The starting design is a 70-residue helical minibinder that lays its first helix against an RrF2 family transcriptional regulator from an unclassified Streptomyces. All structures and outcomes here are computed predictions, not laboratory measurements.

Target: MRISARTDYAIRAMAELAGDQDRPLKAEDIAGRQDIPVRFLFVVLSDLRQARLVSSVRGPDGGYALTRPPEEITVADVIRAMDGPLVSVRDLKLTGLEYQGAAAPMPDVWRAVRASLRQVLEGTTLADLVRGTLPELVRERAREYNDDVRTYP

Starting binder: GLTEKEAAELYVYFVRWANHGDLEKLRLFLEKVAKLSKEDRREAYEIIKEWLREMGYDEAMIEKLRKLLQ

Folding the sequences together gives this model.
Amino acid sequence: MRISARTDYAIRAMAELAGDQDRPLKAEDIAGRQDIPVRFLFVVLSDLRQARLVSSVRGPDGGYALTRPPEEITVADVIRAMDGPLVSVRDLKLTGLEYQGAAAPMPDVWRAVRASLRQVLEGTTLADLVRGTLPELVRERAREYNDDVRTYP
Amino acid sequence: GLTEKEAAELYVYFVRWANHGDLEKLRLFLEKVAKLSKEDRREAYEIIKEWLREMGYDEAMIEKLRKLLQ
């Protein structure tokens, strides 16, 4: 899985909206907080609105707001809205992917990768990000990365 | 010449149309393009193409841009 720049910006924008739910946020405020070029953020917010993850409010006090509580929106939801399926092979979905010969087991390898990604990304809500206390599974997998970096710098 | 603000407006209009079929944004895009010189259209293409690639859009998106800026 490769996270595009627009998906990275979308996650940043959604985190800011989740962290400040008292009023709609203007695009310029989100852009300033997350160091996102405004031209890119406008398109990202448009995509998120089309996916029904954000709504817009008109007027001088308007801006953008989440459509659901942060507890109901996962990091996976944002990624799918921006890039589609979490795992693809040569832009193909895993459903129906087939290999021949010695490579015949590869679809199960990819399905296992997808299942692992889903556990982390569907298990992490925007509320978890704002609170700064990630689910135990995510923290365990993050510790495994830190152990690997110390072994292989 | 083409300003950064003009390029940013064209980028937003183009992507809103290409992603969501927003015909008003296509109309605004075409109106601005009609006022550009041939040189400014070429410059707009190169700038916006680089931004599209930076943001992760594919070559099909870039081809749509090319056709509109011809």

Along binder helix 1, E4 forms a salt bridge with target R39, while A8, Y11, V12 and V15 cover a patch made of target R39, F40, F42 and V43. Farther along, binder R16, N19 and H20 meet the target's polar S46, D47 and Q50. From binder helix 3 and the following loop, W51, E54 and M55 gather around target F40, and M55, G56 and Y57 meet target R6.

Each variant is made from, and compared with, the working design, meaning the best binder so far.

## Variant 1: positions 55 and 57

Does replacing M with Y at position 55, along with Y to D at position 57, undermine what the working design does well? Yes, predicted binding suffers greatly. Binder M55 rests against target R6, Y9 and F40, and binder Y57 against R6. With both replaced, the binder has no reliable placement, and neither replacement can be blamed individually.

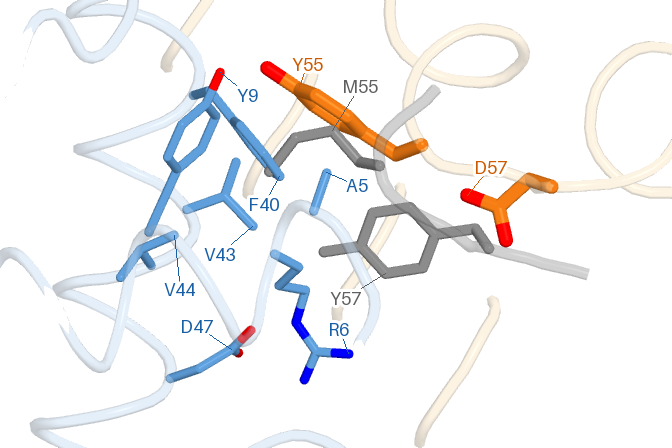
M to Y at position 55 and Y to D at position 57 near target R6, Y9 and F40, with old side chains gray, new ones orange and target residues blue. These views use one predicted model apiece and draw its polar contacts as dashes; the text follows the consensus of the predictions, so the two can differ.

## Variant 2: position 32

Does K to L at position 32 enhance predicted affinity? No, it is comparable. Neither side chain keeps contact with the target from this site in helix 2. The salt bridge from binder E4 to target R39 disappears, at no evident cost.

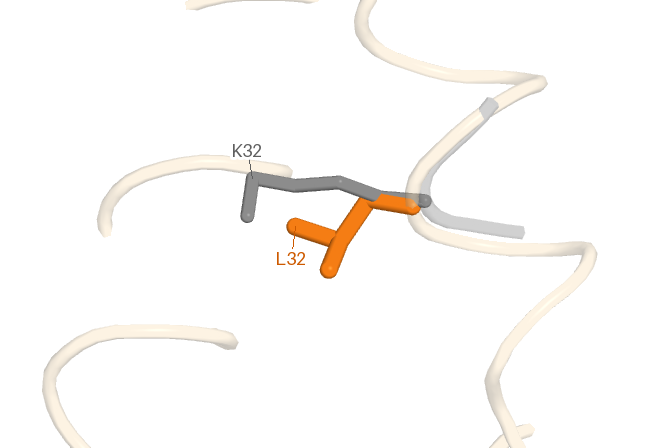
K to L at position 32, with no target residue close enough to draw.

## Variant 3: position 62

Would you expect I to V at position 62 to push predicted affinity up or down? Neither, it seems. This helix 4 position makes no lasting target contact before or after the side chain is shortened.

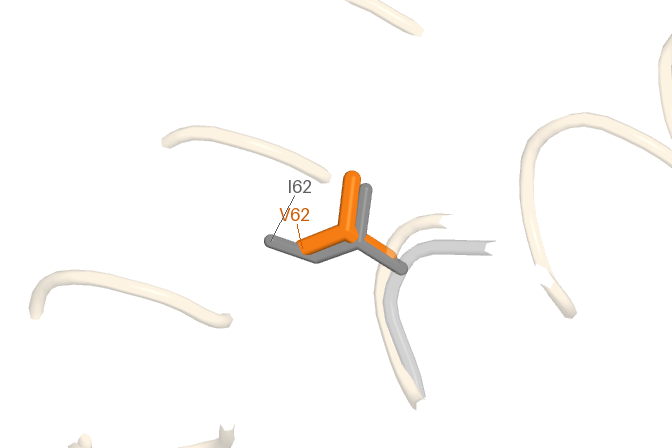
I to V at position 62, with no target residue nearby.

## Variant 4: positions 19 and 23

Are N to R at position 19 and L to Q at position 23 tolerated together? Yes, and predicted affinity even improves, so both enter the working design. Binder N19 hydrogen-bonds to target D47, whereas R19 lies against it and forms a salt bridge, despite the positive target R6 nearby. Position 23, in helix 2, stays off the interface. The charge pair is the likelier cause, though this variant does not isolate it.

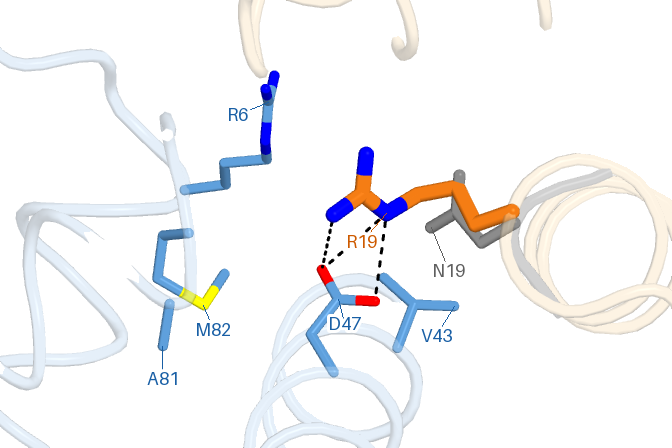
N to R at position 19, near target R6, D47 and M82.

## Variant 5: position 19

Does R to A at position 19 undermine the working design? Yes, modelled binding weakens. Alanine has neither the reach nor the charge to engage target D47, which supports the idea that the arginine's salt bridge matters.

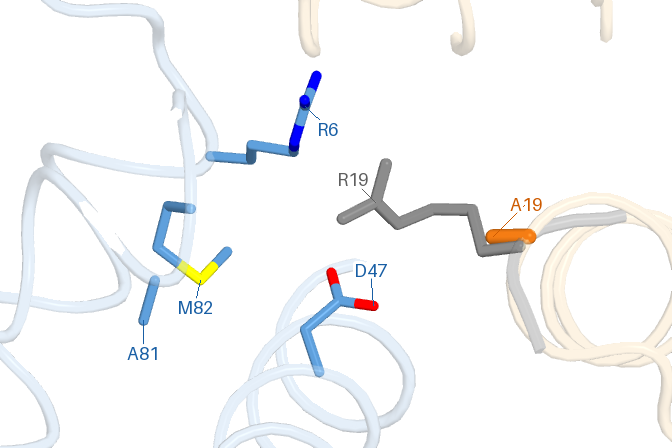
R to A at position 19, near target R6, D47 and M82.

## Variant 6: position 29

Does the variant with F to L at position 29 show enhanced affinity? No, the prediction is much the same. Neither the ring nor its smaller replacement steadily touches the target from helix 2.

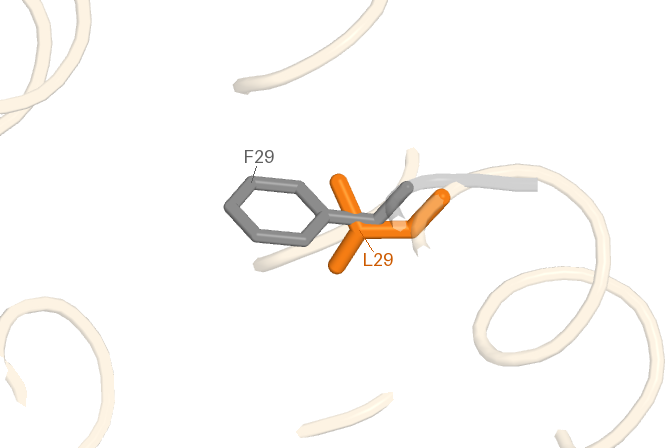
F to L at position 29, with no target residue in range.

## Variant 7: position 51

Which way does W to A at position 51 move predicted affinity? Down, and sharply. Binder W51 spreads its broad ring against target R39 and F40. With only a methyl group there, no convincing complex emerges, suggesting that the tryptophan anchors helix 3.

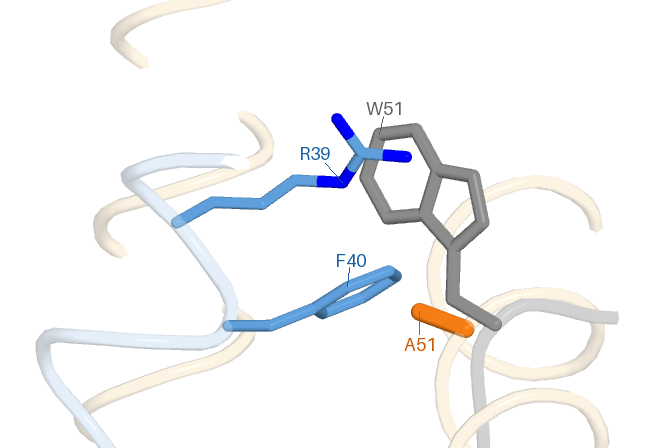
W to A at position 51, beside target R39 and F40.

## Variant 8: position 20

Is H to K at position 20 tolerated without loss of affinity? No, the predicted loss is large. Binder H20 hydrogen-bonds to target D47 and nestles against D47 and Q50. Lysine makes a salt bridge to D47 and a hydrogen bond to Q50, but neither it nor binder R19 now fits closely against D47, and binder V12 loses target R39. The new charge pair apparently cannot repay the lost fit.

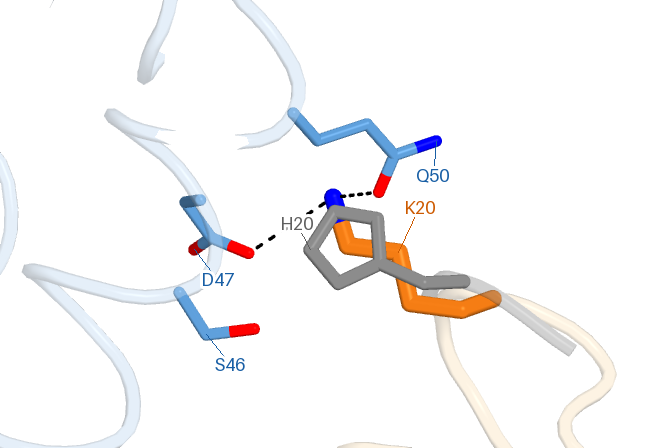
H to K at position 20, beside target S46, D47 and Q50.

## Variant 9: position 8

Does A to S at position 8 undermine what is already in place? No, it builds on it: predicted binding improves, and S8 is carried forward. Both small side chains sit against target R39. A hydroxyl may suit that charged neighbour, but the contacts do not explain the gain.

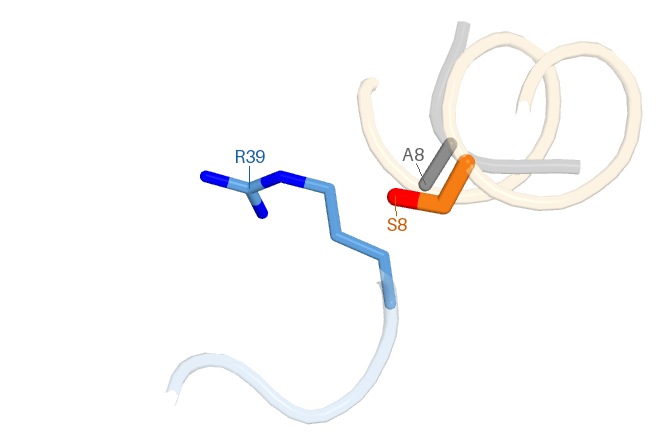
A to S at position 8, beside target R39.

## Variant 10: position 54

Does E to D at position 54 raise expected affinity? No, it stays comparable, and E54 remains. The shorter acid gives up target F40 and only grazes target A5, so the glutamate's contact seems to contribute little.

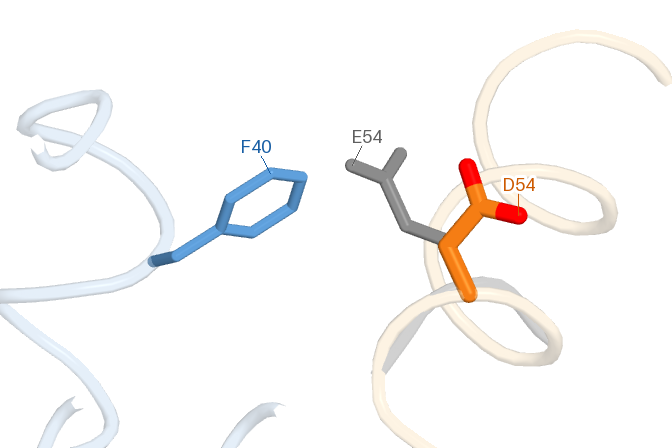
E to D at position 54, near target F40.

## Variant 11: positions 11 and 51

What is your view of Y to M at position 11 with W to Q at position 51: does affinity rise or fall? It is predicted to fall steeply. Both original rings press on target R39 and F40, and binder Y11 also reaches target V43. Without them, the binder's placement becomes uncertain. Losing W51 may be enough, so the methionine's share is unknown.

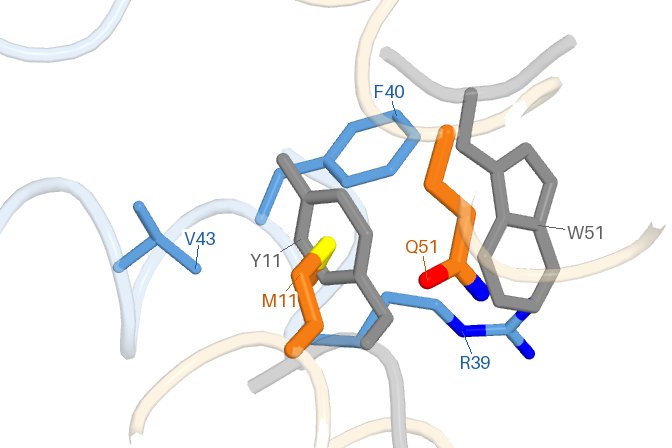
Y to M at position 11 and W to Q at position 51, by target R39, F40 and V43.

## Variant 12: positions 8 and 19

Can the binder tolerate S to A at position 8 with R to S at position 19? No, much predicted affinity is lost. Binder A8 still meets target R39, but S19 loses target D47, and binder Y11 slips off R39. Earlier variants favor both S8 and R19, so each replacement may contribute.

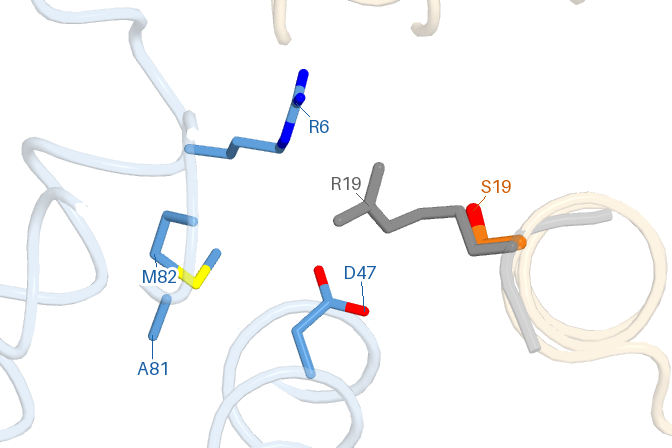
R to S at position 19, near target R6, D47 and M82.

## Variant 13: position 55

Does M to Y at position 55 alone undermine the working design? Yes, severely, in the prediction. Flexible M55 fits among target A5, R6, Y9 and F40, with a backbone hydrogen bond to R6. Tyrosine leaves no dependable binding arrangement, probably because its rigid ring is too bulky. This replacement could account for variant 1 by itself.

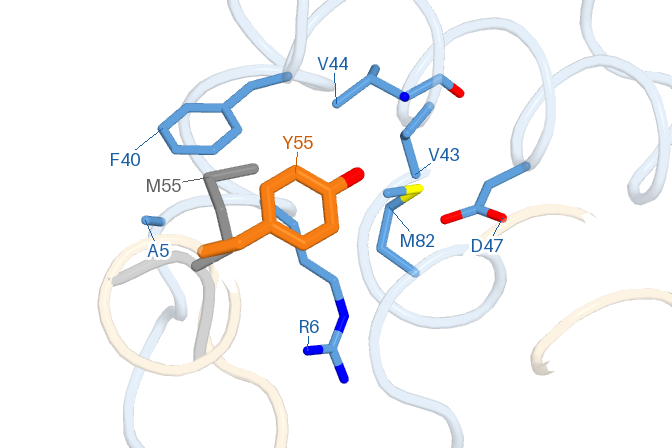
M to Y at position 55, among target A5, R6 and F40.

## Variant 14: position 16

Does R to I at position 16 enhance predicted affinity? Yes, greatly, and I16 joins the working design. Binder R16 hydrogen-bonds to target S46 but sits near the like charge of target R49. Isoleucine still leans on S46, and relief from repulsion plausibly outweighs the lost hydrogen bond.

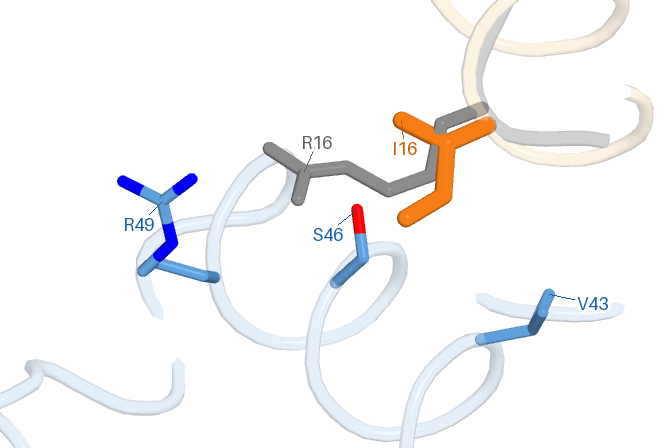
R to I at position 16, near target V43, S46 and R49.

## Variant 15: positions 11 and 16

Do Y to H at position 11 and I to L at position 16 push modelled affinity up or down? Far down. The smaller H11 keeps target R39 and F40 but loses V43, while L16 shifts from target S46 to V43. Binder M55 gains a backbone-to-backbone hydrogen bond with target R6 but leaves A5, and binder R19 loses a hydrogen bond that the working design makes to the backbone of target M82. The two replacements' effects cannot be separated.

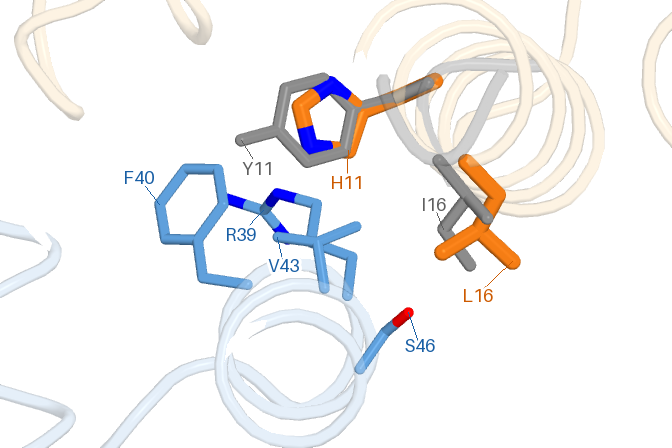
Y to H at position 11 and I to L at position 16, by target R39, F40, V43 and S46.

## Variant 16: position 4

Is E to Q at position 4 tolerated? Yes, with predicted affinity about unchanged, so E4 stays. Neutral glutamine merely brushes target R39, where glutamate forms a salt bridge. As in variant 2, that bridge looks dispensable.

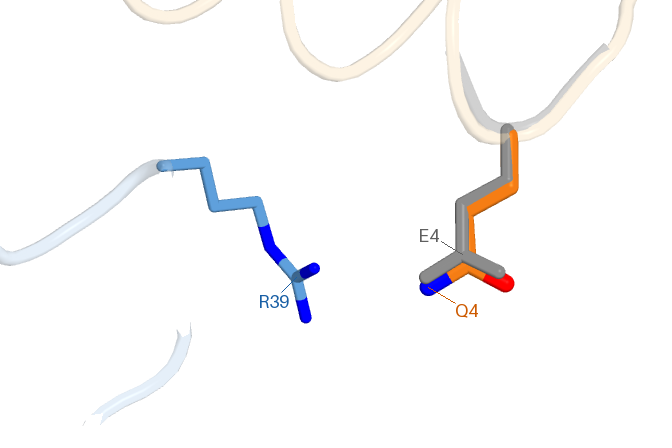
E to Q at position 4, near target R39.

## Variant 17: position 16

Does I to F at position 16 undermine the existing interface? Yes, predicted binding is far weaker. The ring touches target F42 and V43 as well as S46, and binder H20 gains a hydrogen bond to S46. However, binder V12 loses target V43, and binder R19 loses its bond to target M82. The extra bulk seems to disturb its neighbours.

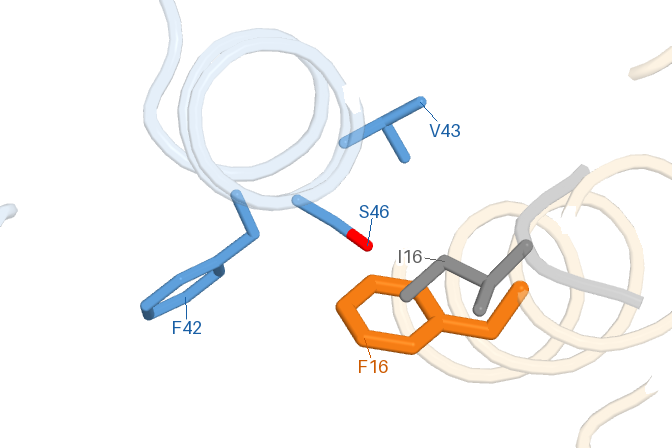
I to F at position 16, beside target F42, V43 and S46.

## Variant 18: positions 4 and 12

Does E to Q at position 4 with V to S at position 12 enhance affinity? No, the computed affinity is greatly diminished. Binder V12 fits against target R39, F42 and V43, whereas polar serine only skims R39 and V43. Binder Q4 lacks the salt bridge, and binder Y11 loses target R39. Since Q4 alone is tolerated, losing the valine is the probable cause.

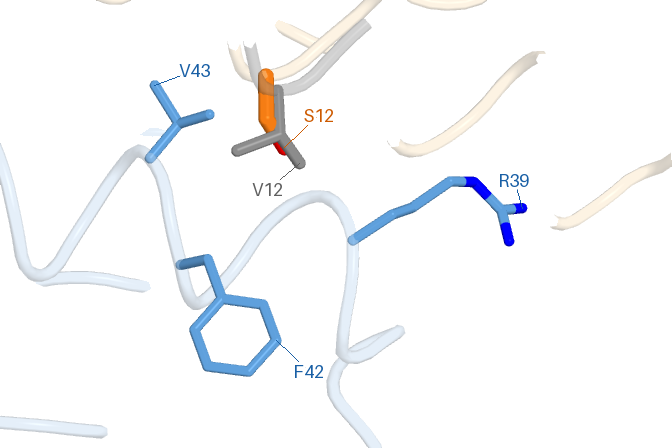
V to S at position 12, beside target R39, F42 and V43.

## Variant 19: position 57

In your opinion, does Y to F at position 57 move predicted affinity up or down? Down. Both rings lie against target R6, yet without the hydroxyl, binder V12 loses target V43 and binder R19 loses its bond to target M82. The binder may shift, though the local contacts do not show why.

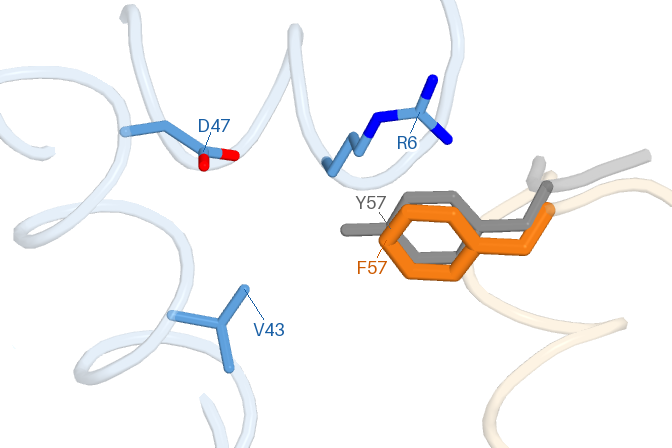
Y to F at position 57, near target R6, V43 and D47.

## The resulting design

The best design is variant 14, predicted to bind far better than the start. It carries A to S at position 8, R to I at position 16, N to R at position 19 and L to Q at position 23.

Final binder: GLTEKEASELYVYFVIWARHGDQEKLRLFLEKVAKLSKEDRREAYEIIKEWLREMGYDEAMIEKLRKLLQ

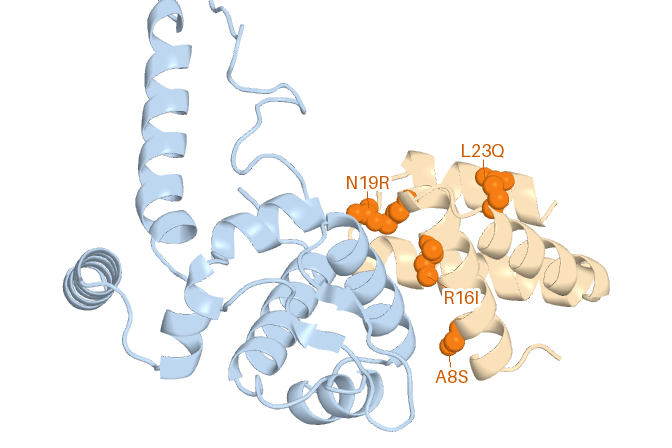
The whole final complex, with the target pale blue, the binder pale orange and side chains that differ from the start as orange spheres.

## What this target wants

The predictions favor close, largely nonpolar cover over target R39, F40, F42 and V43, supplied by the binder's aromatic Y11 and W51 and compact V12 and V15, although position 15 is untested. Beside them, serine does better than alanine at position 8. Near target R6, they favor flexible methionine at binder position 55 and tyrosine at 57.

Around target D47, the preference is for arginine at binder position 19 and histidine at 20. Near target S46 and R49, binder position 16 does best with uncharged, moderately sized isoleucine.

The predictions argue against shrinking binder positions 19, 51 and probably 12, against aromatic bulk at 16 or 55, and against arginine at 16 or lysine at 20. The single replacements tried at 4, 29, 32, 54 and 62 make little difference. A new contact is best judged together with whatever it displaces elsewhere in the interface.